Interviewer: What is the target?

Designer: A bacterial protein containing a small heat shock protein (SHSP) domain, possibly represented here by that domain alone. The binder is a nanobody. All structures and binding changes discussed are computational predictions, not experimental observations.

Interviewer: The target sequence is: MEKTKLVPPVDVYETGDKYILVLDMPGADKEKIEVTAENEKLTVKGTAAVVSEEWTPLSSEFALGDYFREFTIGHKIDQEKIDAKYDNGVLTVELGKSELAKPRKIEVKLN

The starting nanobody is: DVQLVESGGGLVQPGGSLRLSCAASESILSLGLIAWYRQGPGEQRELVAVIFSDDSIVYADSVKGRFTISRDNAKNMVYLLMSNLRPEDTAVYYCNRTRRGPWGQGTQVTVSS

Modelled complex:
């Protein structure tokens, strides 16, 4: 990765029906925020407004670049119940729980 | 830009109650969440409680059962009702959406002794 990789801080909350991830992504371009769920992984990407590798700030409080964070999500998450909202520097990702009481089907290998 | 203003702090005796207010400059439903944090003398800022736009609530273990967070969407207000206060609850209380600034001035809660 040629740009500075920023790992957004996250708070993780659990309620009765969902998990909620709250990521601090100041300065991200809302049009370039990407949240994907695939292969039991939740990936969060974003682009910050200023790429620090093009600057050498003398006293910057904040290094800017691409945001990236990855989470492992298990079978308790229904990947069809994932919603995300970005507002004013904060990304909130809601991860719906699967139905907890359902028995699991048994896979039958053929061949 | 979102502005959050804390108020309602004061001096209270141990076992007492106090209600803090957080006034938001825009709809709290659009913000997703509002959280209360506190910072005691010489301590790091810590989460106290959070309320999400769907009314989901999470409390820190240290305040669970004693504090109640609530909101009034029409007034763009979030409240923290603190009951059975203890000296260790003495802190400046802040509302914010994450633990990153900017922070407001906060509101001082002092539990006497």
């Amino acid at each position: 990765m040629e740009k500075t990789k920023l790992v957004p801080p996250v708070d993780v909350y659990e309620t009765g029906d969902k998990y909620i991830l709250v990521l601090d992504m100041p300065g991200a371009d809302k049009e370039k925020i990407e949240v994907t769920a695939e292969n039991e992984k939740l990936t969060v990407k974003g682009t910050a407004a200023v790429v620090s590798e093009e600057w050498t700030p003398l006293s910057s409080e904040f290094a800017l670049g691409d945001y990236f964070r990855e989470f492992t999500i298990g079978h308790k998450i229904d990947q069809e119940k994932i919603d995300a909202k970005y507002d004013n520097g904060v990304l909130t990702v809601e991860l719906g729980k699967s139905e907890l009481a359902k028995p699991r089907k048994i896979e039958v290998k053929l061949n | 830009d979102v502005q959050l203003v804390e108020s309602g702090g004061g001096l209270v005796q141990p076992g007492g109650s106090l209600r803090l207010s957080c006034a938001a400059s825009e709809s709290i439903l659009s913000l997703g969440l509002i959280a209360w944090y506190r910072q005691g003398p010489g301590e790091q800022r810590e989460l106290v409680a959070v309320i999400f736009s769907d009314d989901s609530i999470v409390y820190a273990d240290s305040v669970k059962g004693r504090f109640t967070i609530s909101r009034d969407n029409a007034k763009n207000m979030v409240y923290l009702l603190m009951s059975n206060l203890r000296p260790e609850d003495t802190a400046v209380y802040y509302c914010n959406r994450t633990r990153r600034g900017p922070w407001g001035q906060g509101t001082q809660v002092t539990v006497s002794s």

Where is the site?

Designer: Mostly on strands, where the target's Y13, I20, V22 and V90 offer hydrophobic surface among charged residues such as D11, K18, D24, K85 and D87. Numbering runs sequentially along each chain, without an antibody scheme. Each mutant is compared with the template, the best design so far.

Interviewer: Take G32P, in the binder's CDR1. The glycine only grazes the target's K85.

Designer: The mutation is predicted to be damaging. Proline rests against the target's K85 and T92, but the binder's R97 leaves V90 and its T98 loses a hydrogen bond to D24. The rigid ring may distort the loop.

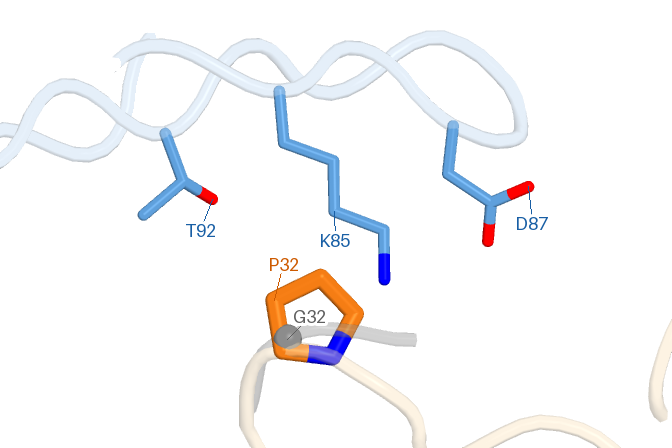
G32P near the target's K85, D87 and T92, with the old side chain gray, the new one orange and target residues blue, as in all close-ups. Dashes in these pictures mark polar contacts in a single prediction; only those that persist from model to model count as bonds in the text.

Interviewer: What about V58L in CDR2, where valine lies against the target's Y13?

Designer: This mutant is predicted to bind worse. Leucine still meets Y13, as the binder's L33 now does, while the T98 hydrogen bond disappears. Valine's compact shape may fit the ring better.

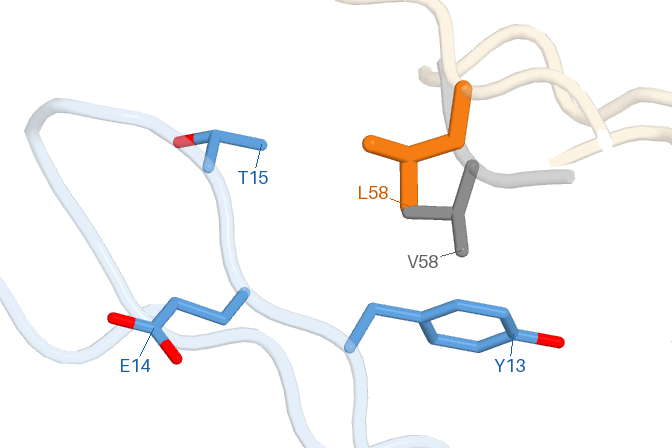
V58L with the target's Y13, E14 and T15.

Interviewer: And E26Y+G32E? The binder's E26 sits near the like-charged target residue D87, and G32 skims K85.

Designer: Together they are predicted to be damaging. E32 contacts T92 and forms a salt bridge with K85, Y26 finds no lasting partner, and T98 again loses its hydrogen bond. Glutamate may be too bulky here, though either mutation could be responsible.

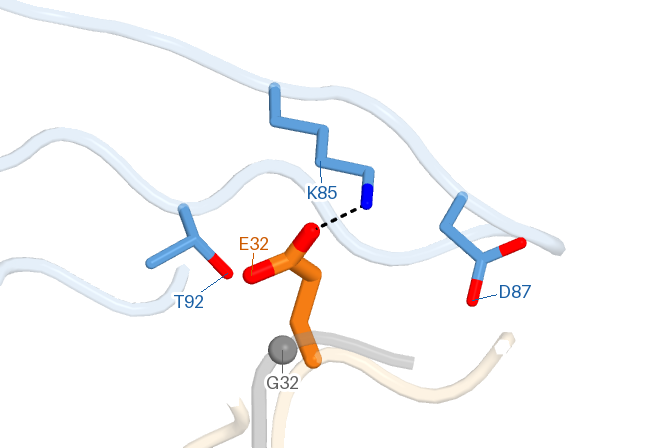
G32E with the target's K85, D87 and T92.

Interviewer: In CDR3, T98 touches the target's V90 and hydrogen-bonds to D24. How does T98N fare?

Designer: It is predicted to be tolerated, with little change, so the template stays. Asparagine touches D24 but gives up the hydrogen bond and V90. Elsewhere, the binder's L31 reaches D87 and its S56 hydrogen-bonds to K18. The bond to D24 seems dispensable, making it a weak explanation for the earlier losses.

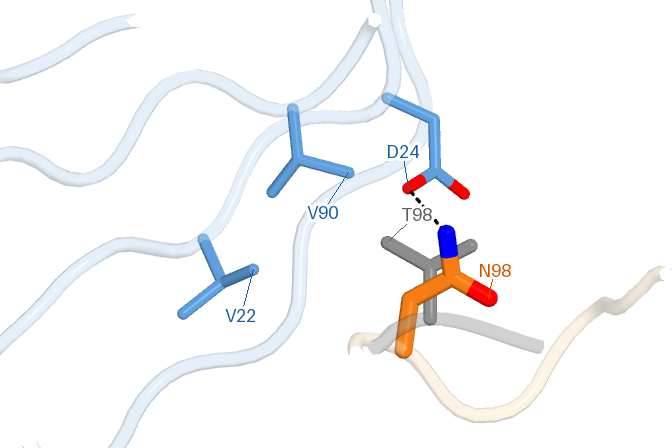
T98N with the target's V22, D24 and V90.

Interviewer: Consider L29Y+L33Q. L29's backbone hydrogen-bonds to the target's K85, and L33 rests on V22.

Designer: The pair is predicted to bind worse. Q33 keeps V22 and adds a hydrogen bond to T92, but Y29 has no stable contact, and the binder loses both R97's salt bridge with D87 and the T98 bond. CDR1 may be displaced, or glutamine may suit V22 poorly; the effects cannot be separated.

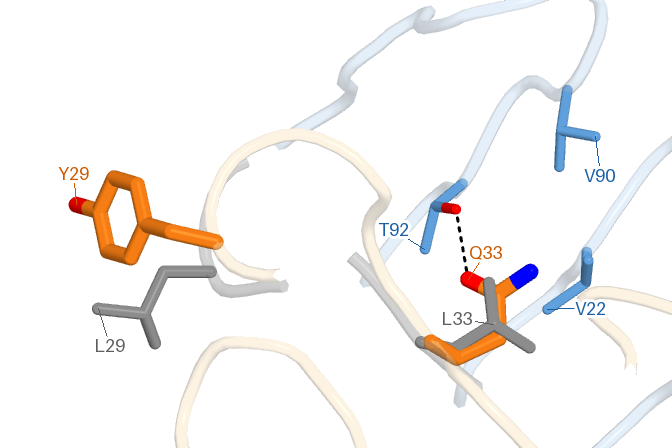
L29Y+L33Q with the target's V22, V90 and T92.

Interviewer: What happens with R100W? This CDR3 arginine contacts the target's P26 and forms a salt bridge with D24.

Designer: That is predicted to be advantageous, and the mutant becomes the template. Tryptophan lies across the target's P9, V10, D11 and D24, while T98 lets go of D24. A neutral residue may settle here more easily than arginine, so the gain need not come from the ring itself.

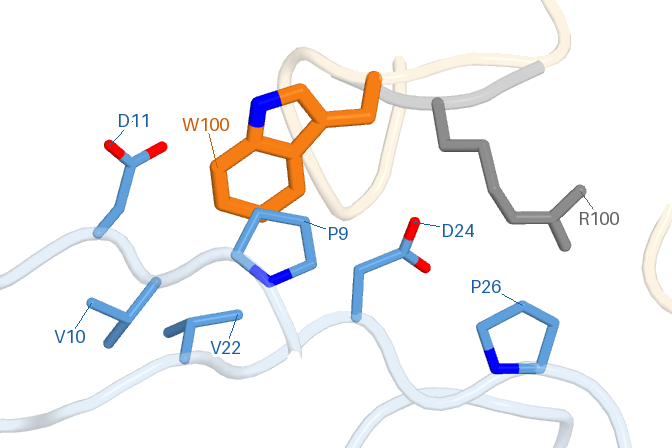
R100W with the target's P9, V10, D11, V22, D24 and P26.

Interviewer: How about E26L+S56D? In this template, E26 is near the target's D87 and hydrogen-bonds to N88, while S56 touches T15.

Designer: The mutant is predicted to bind better, so both mutations join R100W in the template. L26 only brushes N88. D56 keeps T15 and forms a salt bridge with K18, despite the target's nearby D17. The binder's G32 backbone also bonds to D87, and R97 meets N88. The new charge pair or the relief of repulsion at D87 could explain it.

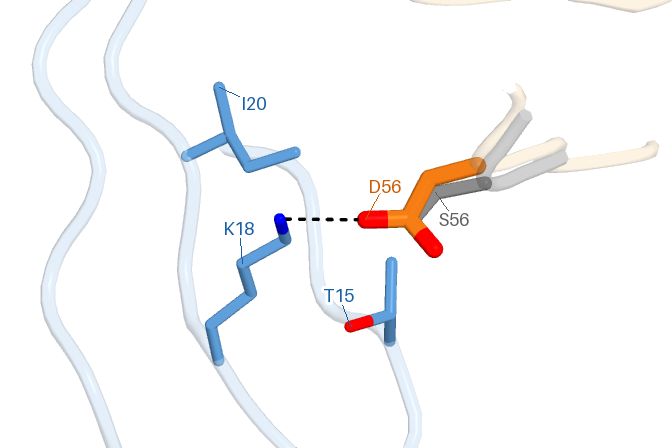
S56D with the target's T15, K18 and I20.

Interviewer: The binder's R99 lies against the target's D11 and forms a salt bridge with it. What does R99A do?

Designer: It is predicted to be severely damaging. No reliable binding arrangement emerges, so there are no new contacts to describe. Alanine has neither the reach nor the charge to pair with D11, which suggests that this bridge anchors CDR3.

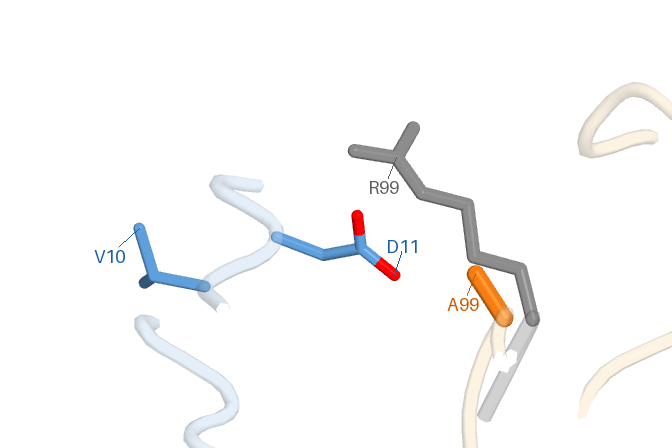
R99A with the target's V10 and D11.

Interviewer: And V58T, again replacing the valine beside the target's Y13?

Designer: The threonine mutant is predicted to bind worse. It still touches Y13, so the contacts alone do not explain this. Threonine resembles valine in shape but swaps a methyl for a hydroxyl. Taken with leucine, it suggests a need for something both compact and nonpolar.

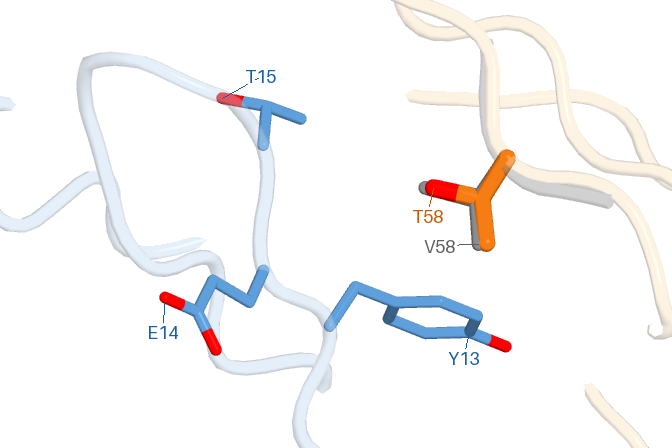
V58T with the target's Y13, E14 and T15.

Interviewer: What of G32S? The glycine's backbone now hydrogen-bonds to the target's D87.

Designer: Predicted binding is about the same, and the template keeps glycine. Serine preserves the backbone bond and adds hydrogen bonds to D87 and T92. It seems small enough to fit, but the new bonds may only repay the cost of shedding water.

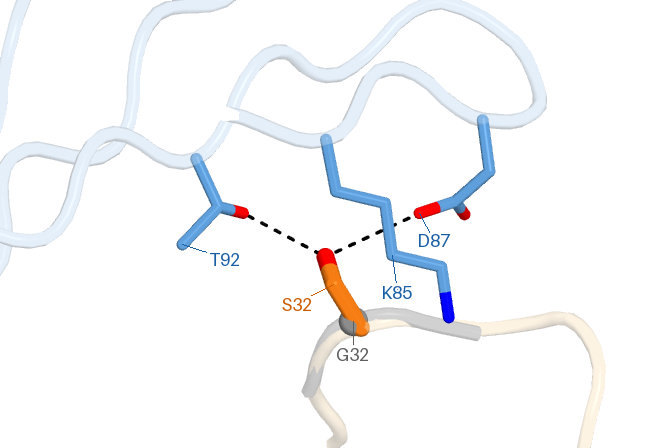
G32S with the target's K85, D87 and T92.

Interviewer: Take F52I+W100N. F52, in CDR2, contacts the target's Y13 and I20, and W100 spans P9, V10, D11 and D24.

Designer: This combination is predicted to bind far worse. I52 retains only I20, and N100 only P9. The binder's L33 gains Y13 and T98 regains D24, but the G32 backbone bond and D54's salt bridge with K18 vanish. Lost aromatic packing is a plausible cause, though this mutant cannot show where.

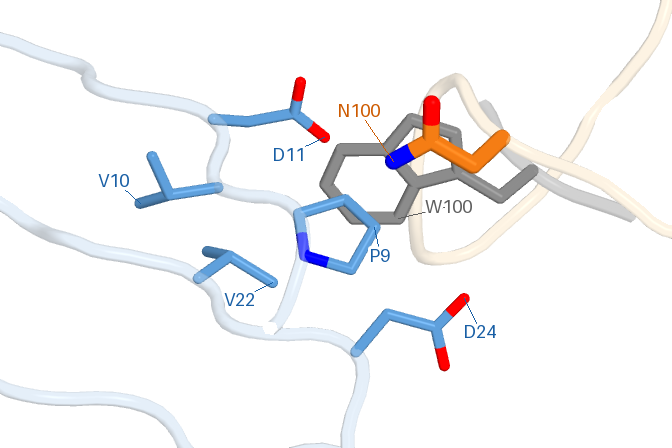
W100N, from F52I+W100N, with the target's P9, V10, D11, V22 and D24.

Interviewer: Then W100N alone, replacing that same broadly contacting tryptophan?

Designer: It is predicted to be tolerated, with no clear gain, so tryptophan stays. Asparagine touches just P9. The binder's S30 picks up N88, F52 adds V22 and T98 trades V90 for D24, while G32's bond and R97's salt bridge to D87 go. The ring appears replaceable, which points to F52I as the main problem in the pair.

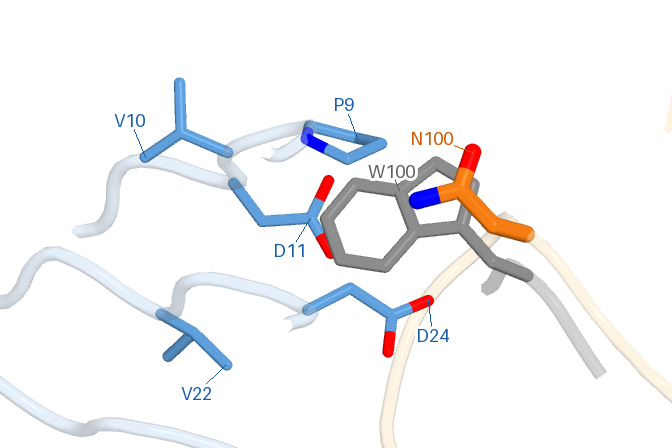
W100N with the target's P9, V10, D11, V22 and D24.

Interviewer: What about G101S? This CDR3 glycine has no persistent contact with the target.

Designer: The change is predicted to be advantageous, and it enters the template alongside E26L, S56D and R100W. Serine makes no persistent contact either, so the interface offers no explanation. It might steady the loop by restricting the backbone, but that is conjecture.

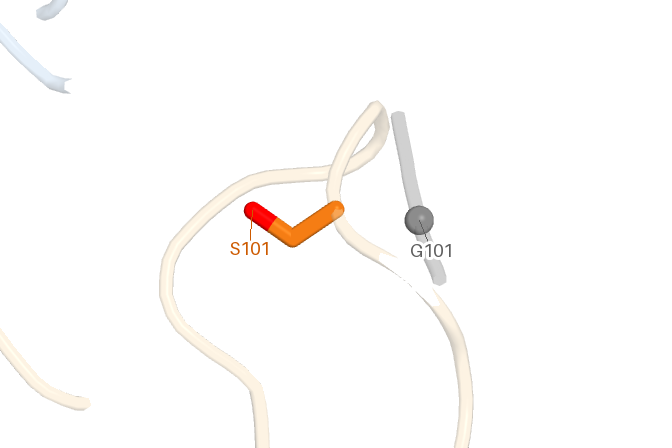
G101S, with no target residue near enough to be drawn.

Interviewer: How does F52L fare, given the phenylalanine's contacts with the target's Y13 and I20?

Designer: The mutant is predicted to bind much worse. Like isoleucine, leucine keeps I20 and loses Y13. The G32 backbone bond and R97 salt bridge to D87 also disappear. Hydrophobicity alone seems insufficient; a flat ring may be needed to span both target residues.

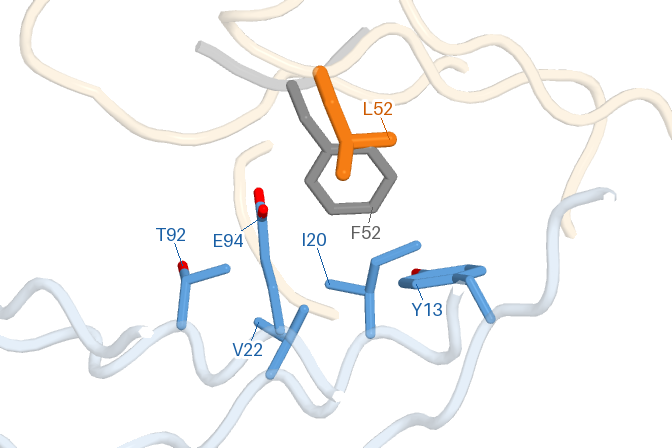
F52L with the target's Y13, I20, V22, T92 and E94.

Interviewer: And L26E+G32S? L26 lightly touches the target's N88, and G32's backbone bonds to D87.

Designer: The pair is predicted to be roughly neutral and is not carried forward. E26 also just brushes N88, and S32 hydrogen-bonds to D87 and T92. The binder's L29 loses its bond to K85, D56 its packing against K18, and R97 its bond to D87's backbone. The serine's gains may offset those losses.

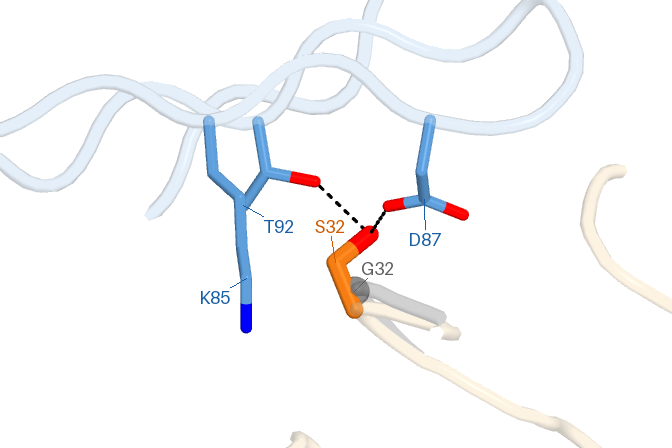
G32S, from L26E+G32S, with the target's K85, D87 and T92.

Interviewer: What does G32S do alone on this template, where glycine still has that backbone bond to the target's D87?

Designer: Again it is predicted to be tolerated without improvement, so glycine remains. Serine bonds to D87 and T92 and also touches K85. The outcome is similar with leucine or glutamate at binder position 26, hinting that S56D supplied more of the earlier joint gain, although no mutant isolates it.

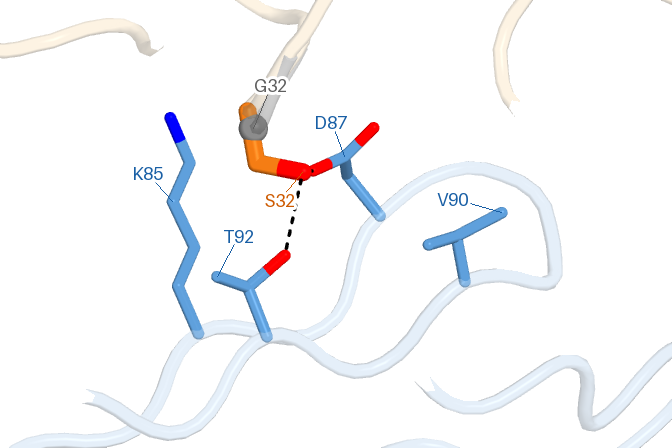
G32S with the target's K85, D87, V90 and T92.

Interviewer: Consider F52W, replacing the ring that lies against the target's Y13 and I20.

Designer: It is predicted to be highly damaging. Tryptophan keeps both contacts and reaches T92, and the binder's S53 hydrogen-bonds to K85. However, V2 leaves N88, and L29 and G32 lose their backbone bonds to K85 and D87. The larger ring probably pushes the nanobody out of position.

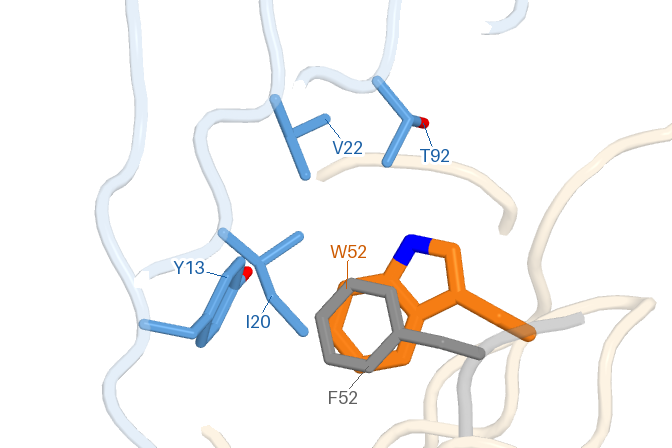
F52W with the target's Y13, I20, V22 and T92.

Interviewer: Which design is best overall?

Designer: E26L+S56D+R100W+G101S, which is predicted to bind far better than the starting nanobody, with a confidently modelled interface. Its sequence is: DVQLVESGGGLVQPGGSLRLSCAASLSILSLGLIAWYRQGPGEQRELVAVIFSDDDIVYADSVKGRFTISRDNAKNMVYLLMSNLRPEDTAVYYCNRTRWSPWGQGTQVTVSS

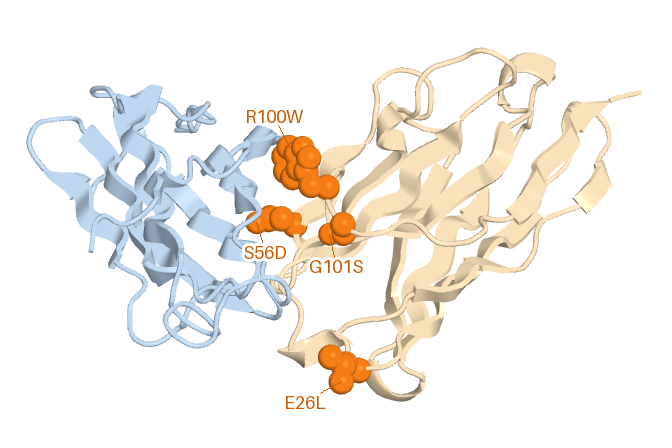
The whole final complex, with the target pale blue, the binder pale orange and side chains that differ from the start as orange spheres.

Interviewer: So what does this target want from a binder?

Designer: The predictions favor phenylalanine at binder position 52, spanning the target's Y13 and I20, and arginine at 99, paired with D11. Compact, nonpolar V58 joins the binder's L47 and V50 around Y13. The binder's D54 and D56 face K18, while R97 and the CDR1 backbone hold the edge formed by K85, D87 and N88.

They also favor glycine or serine at binder position 32, neutral tryptophan or asparagine over arginine at 100, and serine at 101, for unclear reasons. Positions 26 and 98 look more forgiving. They argue against proline at 32, leucine or threonine at 58, removing R99, and replacing F52 with either an aliphatic side chain or a larger ring. Extra contacts are no guarantee of better predicted binding, especially when existing ones are displaced.